# An antibody Fv against a DUF488 family protein

The target, a DUF488 family protein from Phycisphaerae: MIKVKHLMDALEPDDGQRLWVEAVGLARDLREWCKVDHVLSHLGPSANLTDWFEKHPDGYDYFRTRYHEALAKSPYKVALQHLAKAAIDENFTLLHTGDDPSQNAASALHEFLSELRAWSPKQEG

The starting antibody Fv: VH: EVQLQQSGPELVKPGASVKMSCKASGYSLTPDIIHWVKQKPGQGLEWIGYIMLTSPYTKYNEKFKGKATLTSDKSSSTAYMELSSLTSEDSAVYYCARDVTMSYWGQGTLVTVSA VL: DIVMTQSPATLSVTPGDRVSLSCRASQSIKNNLHWYRQKSHESPRLLIKYSDDLESGIPSRFSGSGSGSDFTLSINSVEPEDVGVYYCQNSESLPLTFGSGTKLEIK

At the starting site, heavy-chain CDR-H1 lies against target Trp20, Val24 to Leu26 and Thr97, while CDR-H2 meets target His6, Met8, Asp9 and Thr97. CDR-H3 and the light chain face a helical stretch bearing target Asp29 and Trp33. Numbering is sequential along each chain. All structures and binding effects are computed rather than measured.

Candidate 1. Heavy-chain tyrosine in place of Asp32 and arginine in place of Tyr57: predicted to be favorable against the target. Arg57 keeps the tyrosine's packing on target His6 and Met8 and trades a backbone hydrogen bond for a salt bridge with target Asp9. That pairing plausibly helps, though Tyr32, which makes no steady contact, may also contribute. Both edits are kept in the current lead.

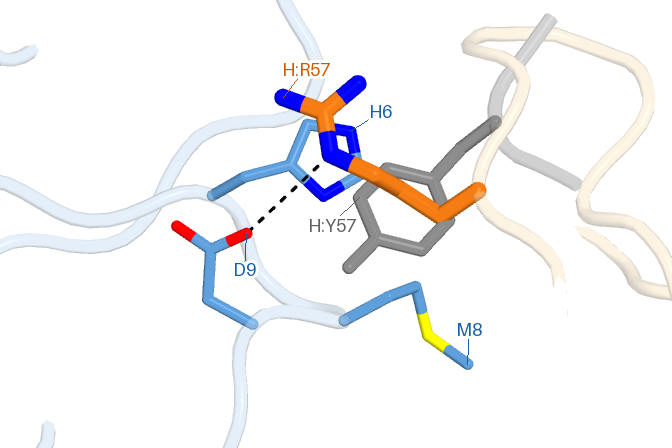
Heavy-chain arginine (orange) in place of Tyr57 (gray), with target His6, Met8 and Asp9 (blue). Throughout, dashed lines are the polar contacts of just the one model drawn; only those that persist from model to model count as bonds in the text.

Candidate 2. Consider heavy-chain aspartate in place of Pro31 and leucine in place of Met52, which greatly worsen predicted binding. In the current lead, Pro31 rests on target Trp20, Leu26 and Thr97, and Met52 on target Met8 and Thr97. The variant cannot be placed reliably, but a charge probably suits the proline's largely nonpolar surroundings poorly.

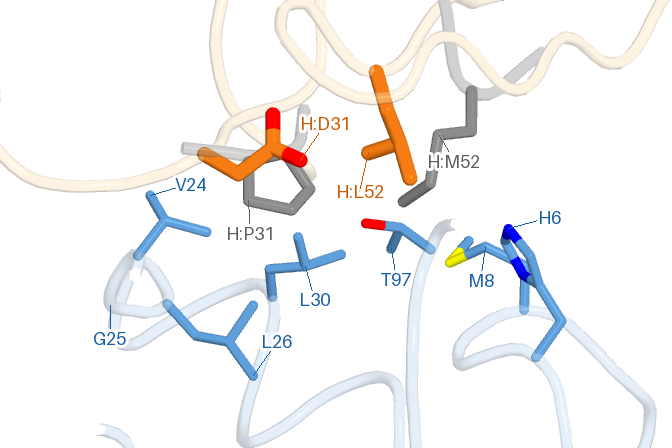
Heavy-chain aspartate in place of Pro31 and leucine in place of Met52, with target Met8, Leu26 and Thr97.

Candidate 3. With heavy-chain aspartate in place of Pro31 and alanine in place of Val100, predicted affinity seems far lower than the current lead's. Asp31 abandons the proline's contacts, and heavy-chain Ser55 loses hold of target His6 and Gly98. Ala100 gives up target Leu30 but keeps Trp33 and gains a backbone hydrogen bond to Asp29. Suspicion falls on Asp31, common to both setbacks.

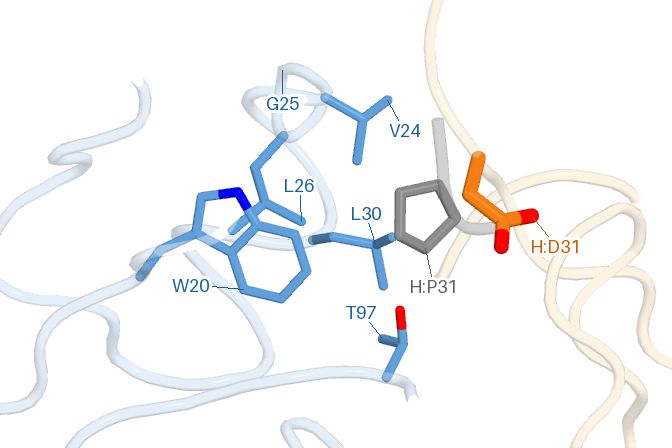
Heavy-chain aspartate in place of Pro31, with target Trp20, Leu26 and Thr97.

Candidate 4. If isoleucine is introduced in place of heavy-chain Thr54 and phenylalanine in place of light-chain Leu94, binding is expected to stay about the same. Position 54 only grazes the target with either side chain. Phe94 settles against target Trp33, which leucine hardly reaches, yet the pair brings no clear gain and is not kept.

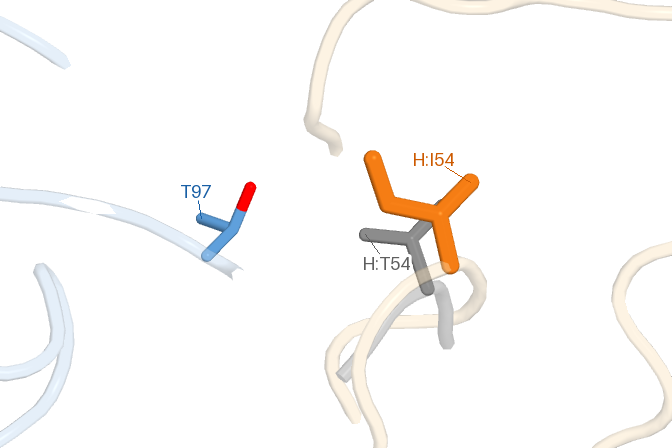
Heavy-chain isoleucine in place of Thr54, with target Thr97.

Candidate 5. Proline in place of heavy-chain Thr30 and leucine in place of light-chain Tyr50: computed to be unfavorable. Pro30 loosens the threonine's contact with target Gly25, and Leu50 loses the tyrosine's contact with target Asp29. Either loss could matter, as could proline's constraint on the loop.

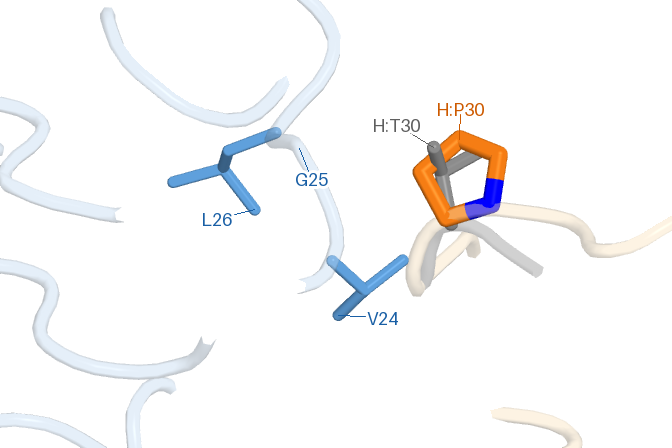
Heavy-chain proline in place of Thr30, with target Val24 and Gly25.

Candidate 6. Consider heavy-chain isoleucine in place of Leu29 and valine in place of Pro31, which sharply weaken modelled binding. Position 29 stays peripheral. Val31 keeps target Trp20 and Leu26, adds Val24 and a backbone hydrogen bond with Gly25, and loses Thr97. These contacts hardly explain so large a drop; the proline ring may be shaping the loop.

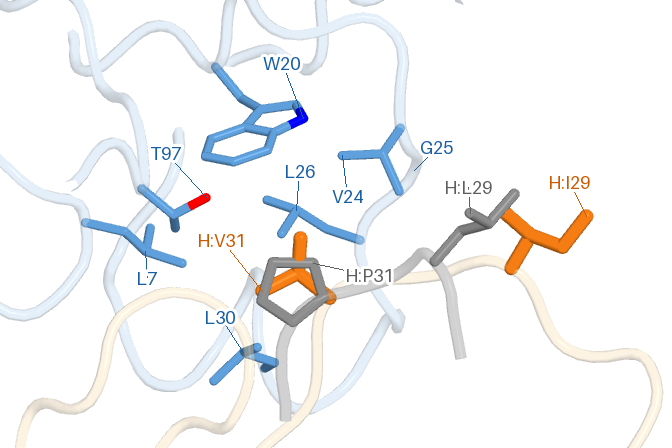
Heavy-chain valine in place of Pro31 and isoleucine in place of Leu29, with target Trp20, Val24, Gly25 and Leu26.

Candidate 7. With arginine in place of heavy-chain Ile33 and asparagine in place of light-chain Tyr50, computed affinity appears far below the current lead's. The original residues lie against target Trp33 and Asp29, respectively, and no dependable arrangement emerges for the variant. A long, charged side chain may fit badly in the isoleucine's space, though neither edit is tested alone.

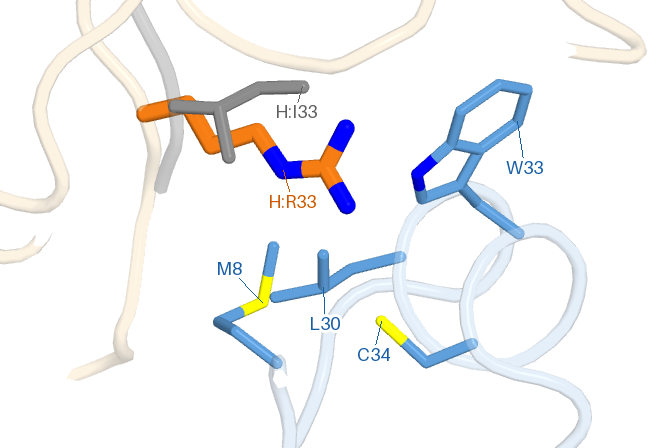
Heavy-chain arginine in place of Ile33, with target Met8, Leu30 and Trp33.

Candidate 8. If the heavy chain takes glycine in place of Leu29 and arginine in place of Ser55, binding is predicted to weaken greatly. Serine's small hydroxyl-bearing side chain allows hydrogen bonds to target His6 and the backbone of Thr97 and Gly98. Arg55 exchanges these for a salt bridge with target Asp99, apparently a poor trade. Gly29 remains marginal to the interface but may loosen its loop.

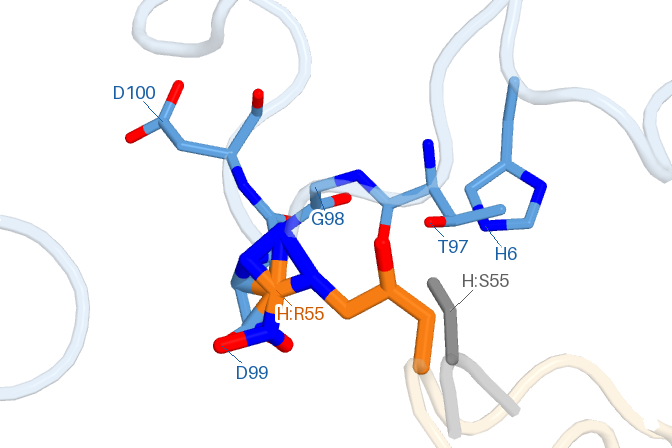
Heavy-chain arginine in place of Ser55, with target His6, Thr97, Gly98 and Asp99.

Candidate 9. Phenylalanine in place of heavy-chain His35 and lysine in place of light-chain Asp53: no appreciable predicted effect. Phe35 lies against target Trp33, which histidine only skims, while position 53 makes no lasting contact either way. More aromatic contact with this tryptophan seems insufficient, and neither edit is kept.

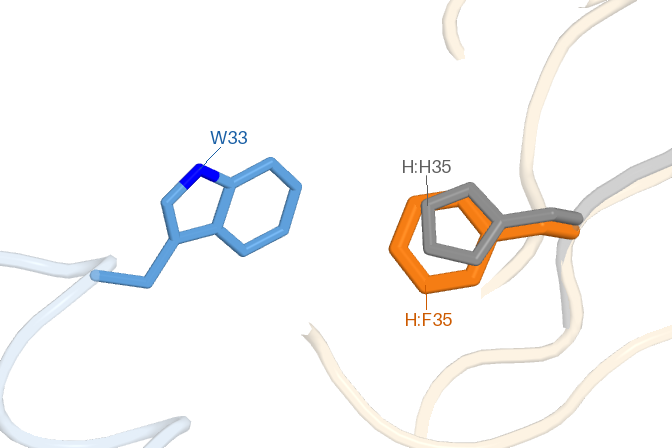
Heavy-chain phenylalanine in place of His35, with target Trp33.

Candidate 10. Consider heavy-chain glutamate in place of Tyr50 and arginine in place of Thr101, which make predicted binding much worse. Glu50 largely vacates the tyrosine's seat against target Met8 and Trp33, and heavy-chain Ile33 also leaves that tryptophan. Arg101 turns a faint contact with target Asp29 into a salt bridge, but the lost nonpolar packing probably outweighs it.

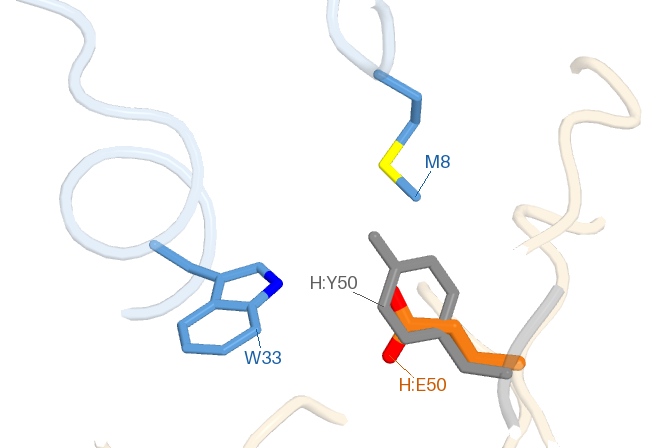
Heavy-chain glutamate in place of Tyr50, with target Met8 and Trp33.

Candidate 11. With heavy-chain valine in place of Pro31 and asparagine in place of Ser55, modelled affinity looks far lower than the current lead's. Val31 again gains a backbone bond to target Gly25 and loses Thr97. Asn55 keeps the serine's hydrogen bonds and adds one to target Asp99. The richer contacts leave the result unexplained, although every candidate lacking Pro31 so far fares badly.

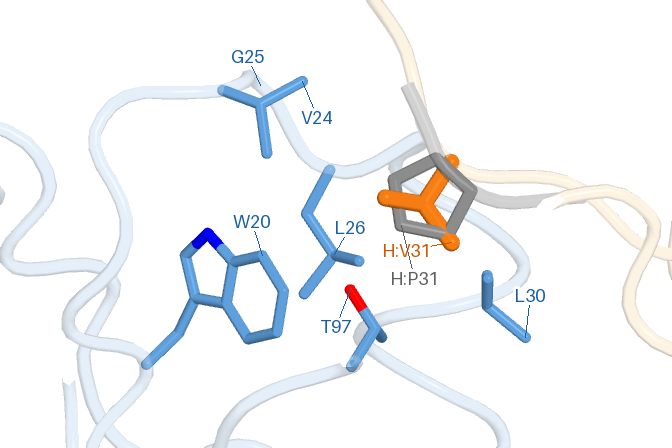
Heavy-chain valine in place of Pro31, with target Trp20, Gly25, Leu26 and Leu30.

Candidate 12. If asparagine is introduced in place of heavy-chain Thr101 and valine in place of light-chain Tyr50, predicted binding stays about level. Asn101, like threonine, only brushes target Asp29. Val50 loses contact with that aspartate, while the heavy-chain Val100 backbone gains a hydrogen bond to it. The tyrosine thus seems dispensable here, shifting suspicion toward the heavy-chain edits in candidates 5 and 7. The current lead stands.

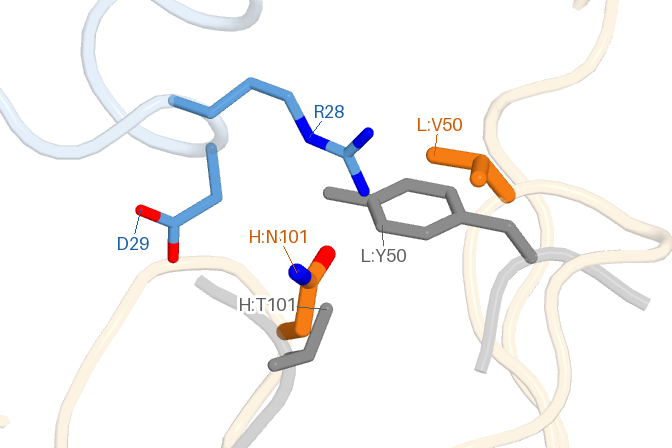
Light-chain valine in place of Tyr50 and heavy-chain asparagine in place of Thr101, with target Arg28 and Asp29.

Candidate 13. Heavy-chain valine in place of Ser55 and lysine in place of Arg57: computed to be strongly unfavorable. Lys57 preserves the arginine's packing and its salt bridge with target Asp9. Val55 touches target Gly98 and Asp99 but, lacking a hydroxyl, loses the serine's hydrogen bonds, making it the likelier cause.

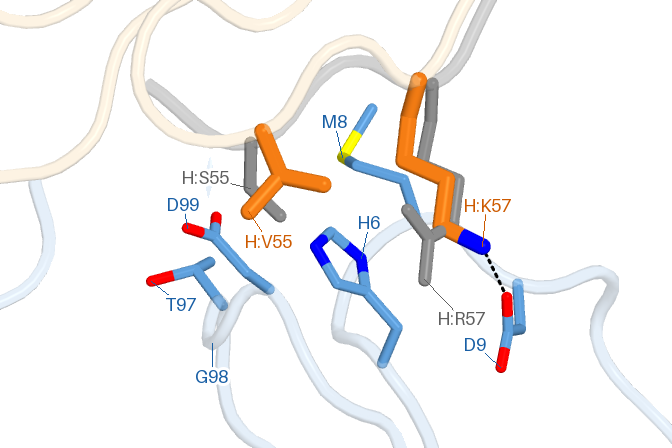
Heavy-chain valine in place of Ser55 and lysine in place of Arg57, with target His6, Asp9, Thr97 and Gly98.

Candidate 14. Consider heavy-chain isoleucine in place of Thr54 and glutamine in place of Arg57, which worsen expected binding. Gln57 still lies against target His6 and Met8, but the neutral amide forms no salt bridge with Asp9. Ile54 remains peripheral and was tolerated in candidate 4, so the missing charge is probably responsible.

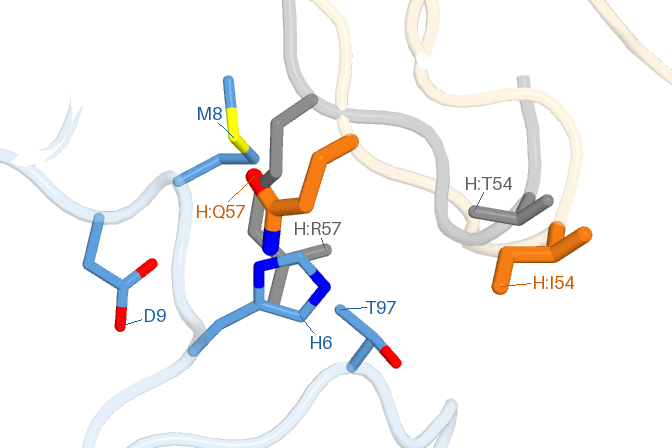
Heavy-chain glutamine in place of Arg57 and isoleucine in place of Thr54, with target His6, Met8 and Asp9.

Candidate 15. With alanine in place of heavy-chain Val100 and phenylalanine in place of light-chain Leu94, predicted affinity appears higher than the current lead's. Ala100 gives up target Leu30, but both new residues contact target Trp33, and the backbones of heavy-chain Ala100 and Thr101 hydrogen-bond to target Asp29. Light-chain Tyr50 reaches target Glu32, while CDR-H2 sheds some contacts. The smaller side chain may let CDR-H3 settle closer; Phe94 brought no gain in candidate 4 but could cooperate here. Both edits join the current lead.

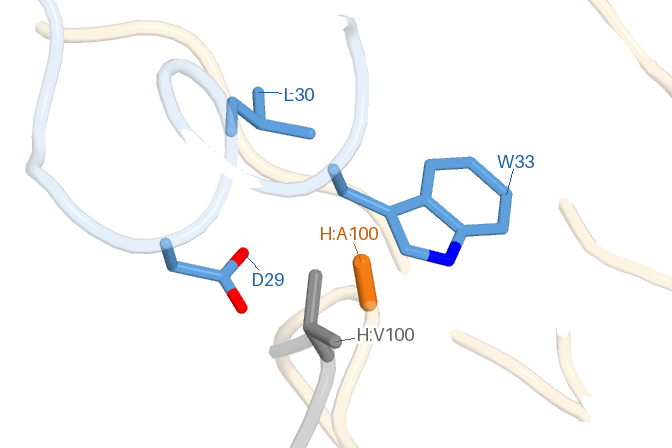
Heavy-chain alanine in place of Val100, with target Asp29, Leu30 and Trp33.

Candidate 16. If the light chain takes phenylalanine in place of both Tyr50 and Ser91, binding is predicted to weaken. In the current lead, Tyr50 rests on target Glu32 and hydrogen-bonds to the Trp33 backbone. Phe50, without the hydroxyl, loses both and shifts to target Asp29. Phe91 adds packing on target Trp33, which may be too little compensation or may crowd the site.

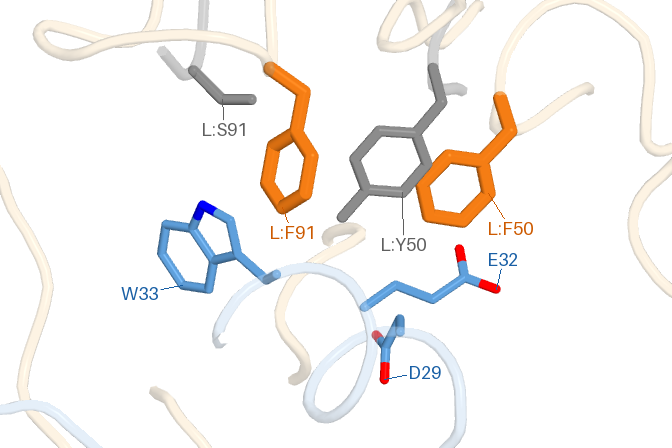
Light-chain phenylalanine in place of Tyr50 and Ser91, with target Asp29, Glu32 and Trp33.

Candidate 17. Heavy-chain leucine in place of Met52 and glycine in place of Asp99: essentially no computed effect. Leu52 retains the contacts with target Met8 and Thr97, further implicating Asp31 in candidate 2. Gly99 removes a like charge near target Asp29, but heavy-chain Thr101 loses its hydrogen bonds there, so the effects may cancel. Neither edit is kept.

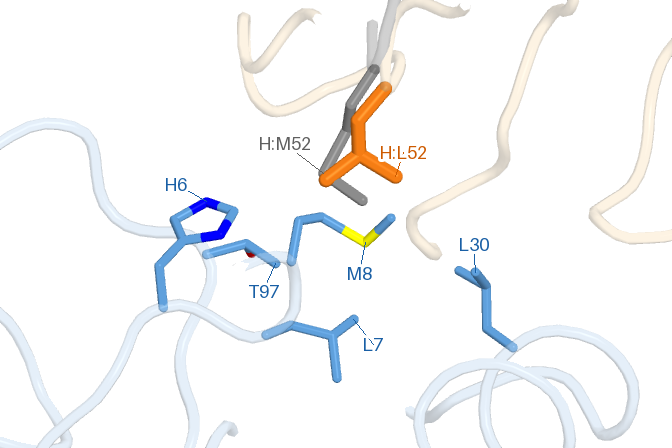
Heavy-chain leucine in place of Met52, with target Met8 and Thr97.

The best design overall is candidate 15, carrying heavy-chain Tyr32, Arg57 and Ala100 and light-chain Phe94. Its interface is modelled with confidence, and its predicted binding is far better than the starting design's.

Its sequence: VH: EVQLQQSGPELVKPGASVKMSCKASGYSLTPYIIHWVKQKPGQGLEWIGYIMLTSPRTKYNEKFKGKATLTSDKSSSTAYMELSSLTSEDSAVYYCARDATMSYWGQGTLVTVSA VL: DIVMTQSPATLSVTPGDRVSLSCRASQSIKNNLHWYRQKSHESPRLLIKYSDDLESGIPSRFSGSGSGSDFTLSINSVEPEDVGVYYCQNSESFPLTFGSGTKLEIK

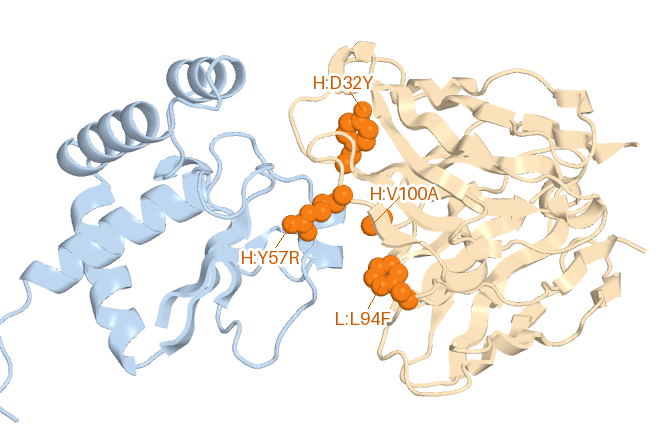
The final complex, with the target pale blue, the binder pale orange and side chains that differ from the start as orange spheres.

Although paired edits leave individual credit uncertain, the predictions favor nonpolar packing framed by well-placed polar bonds. On the heavy chain, they favor proline at 31 against target Trp20, Leu26 and Thr97, and isoleucine at 33, tyrosine at 50 and methionine or leucine at 52 around target Met8 and Trp33. They also favor serine at 55 for target His6 and the Thr97 backbone, and positively charged arginine at 57 for target Asp9. Near target Asp29 and Trp33, they prefer small heavy-chain Ala100 together with light-chain Phe94, a setting in which light-chain Tyr50 supplies a hydrogen bond.

The predictions argue against replacing heavy-chain Pro31 or Ser55, putting charges at heavy-chain 33 or 50, and neutralizing heavy-chain 57. Further aromatic bulk against target Trp33 offers no dependable gain, nor does a new salt bridge that comes with the loss of established packing or hydrogen bonds.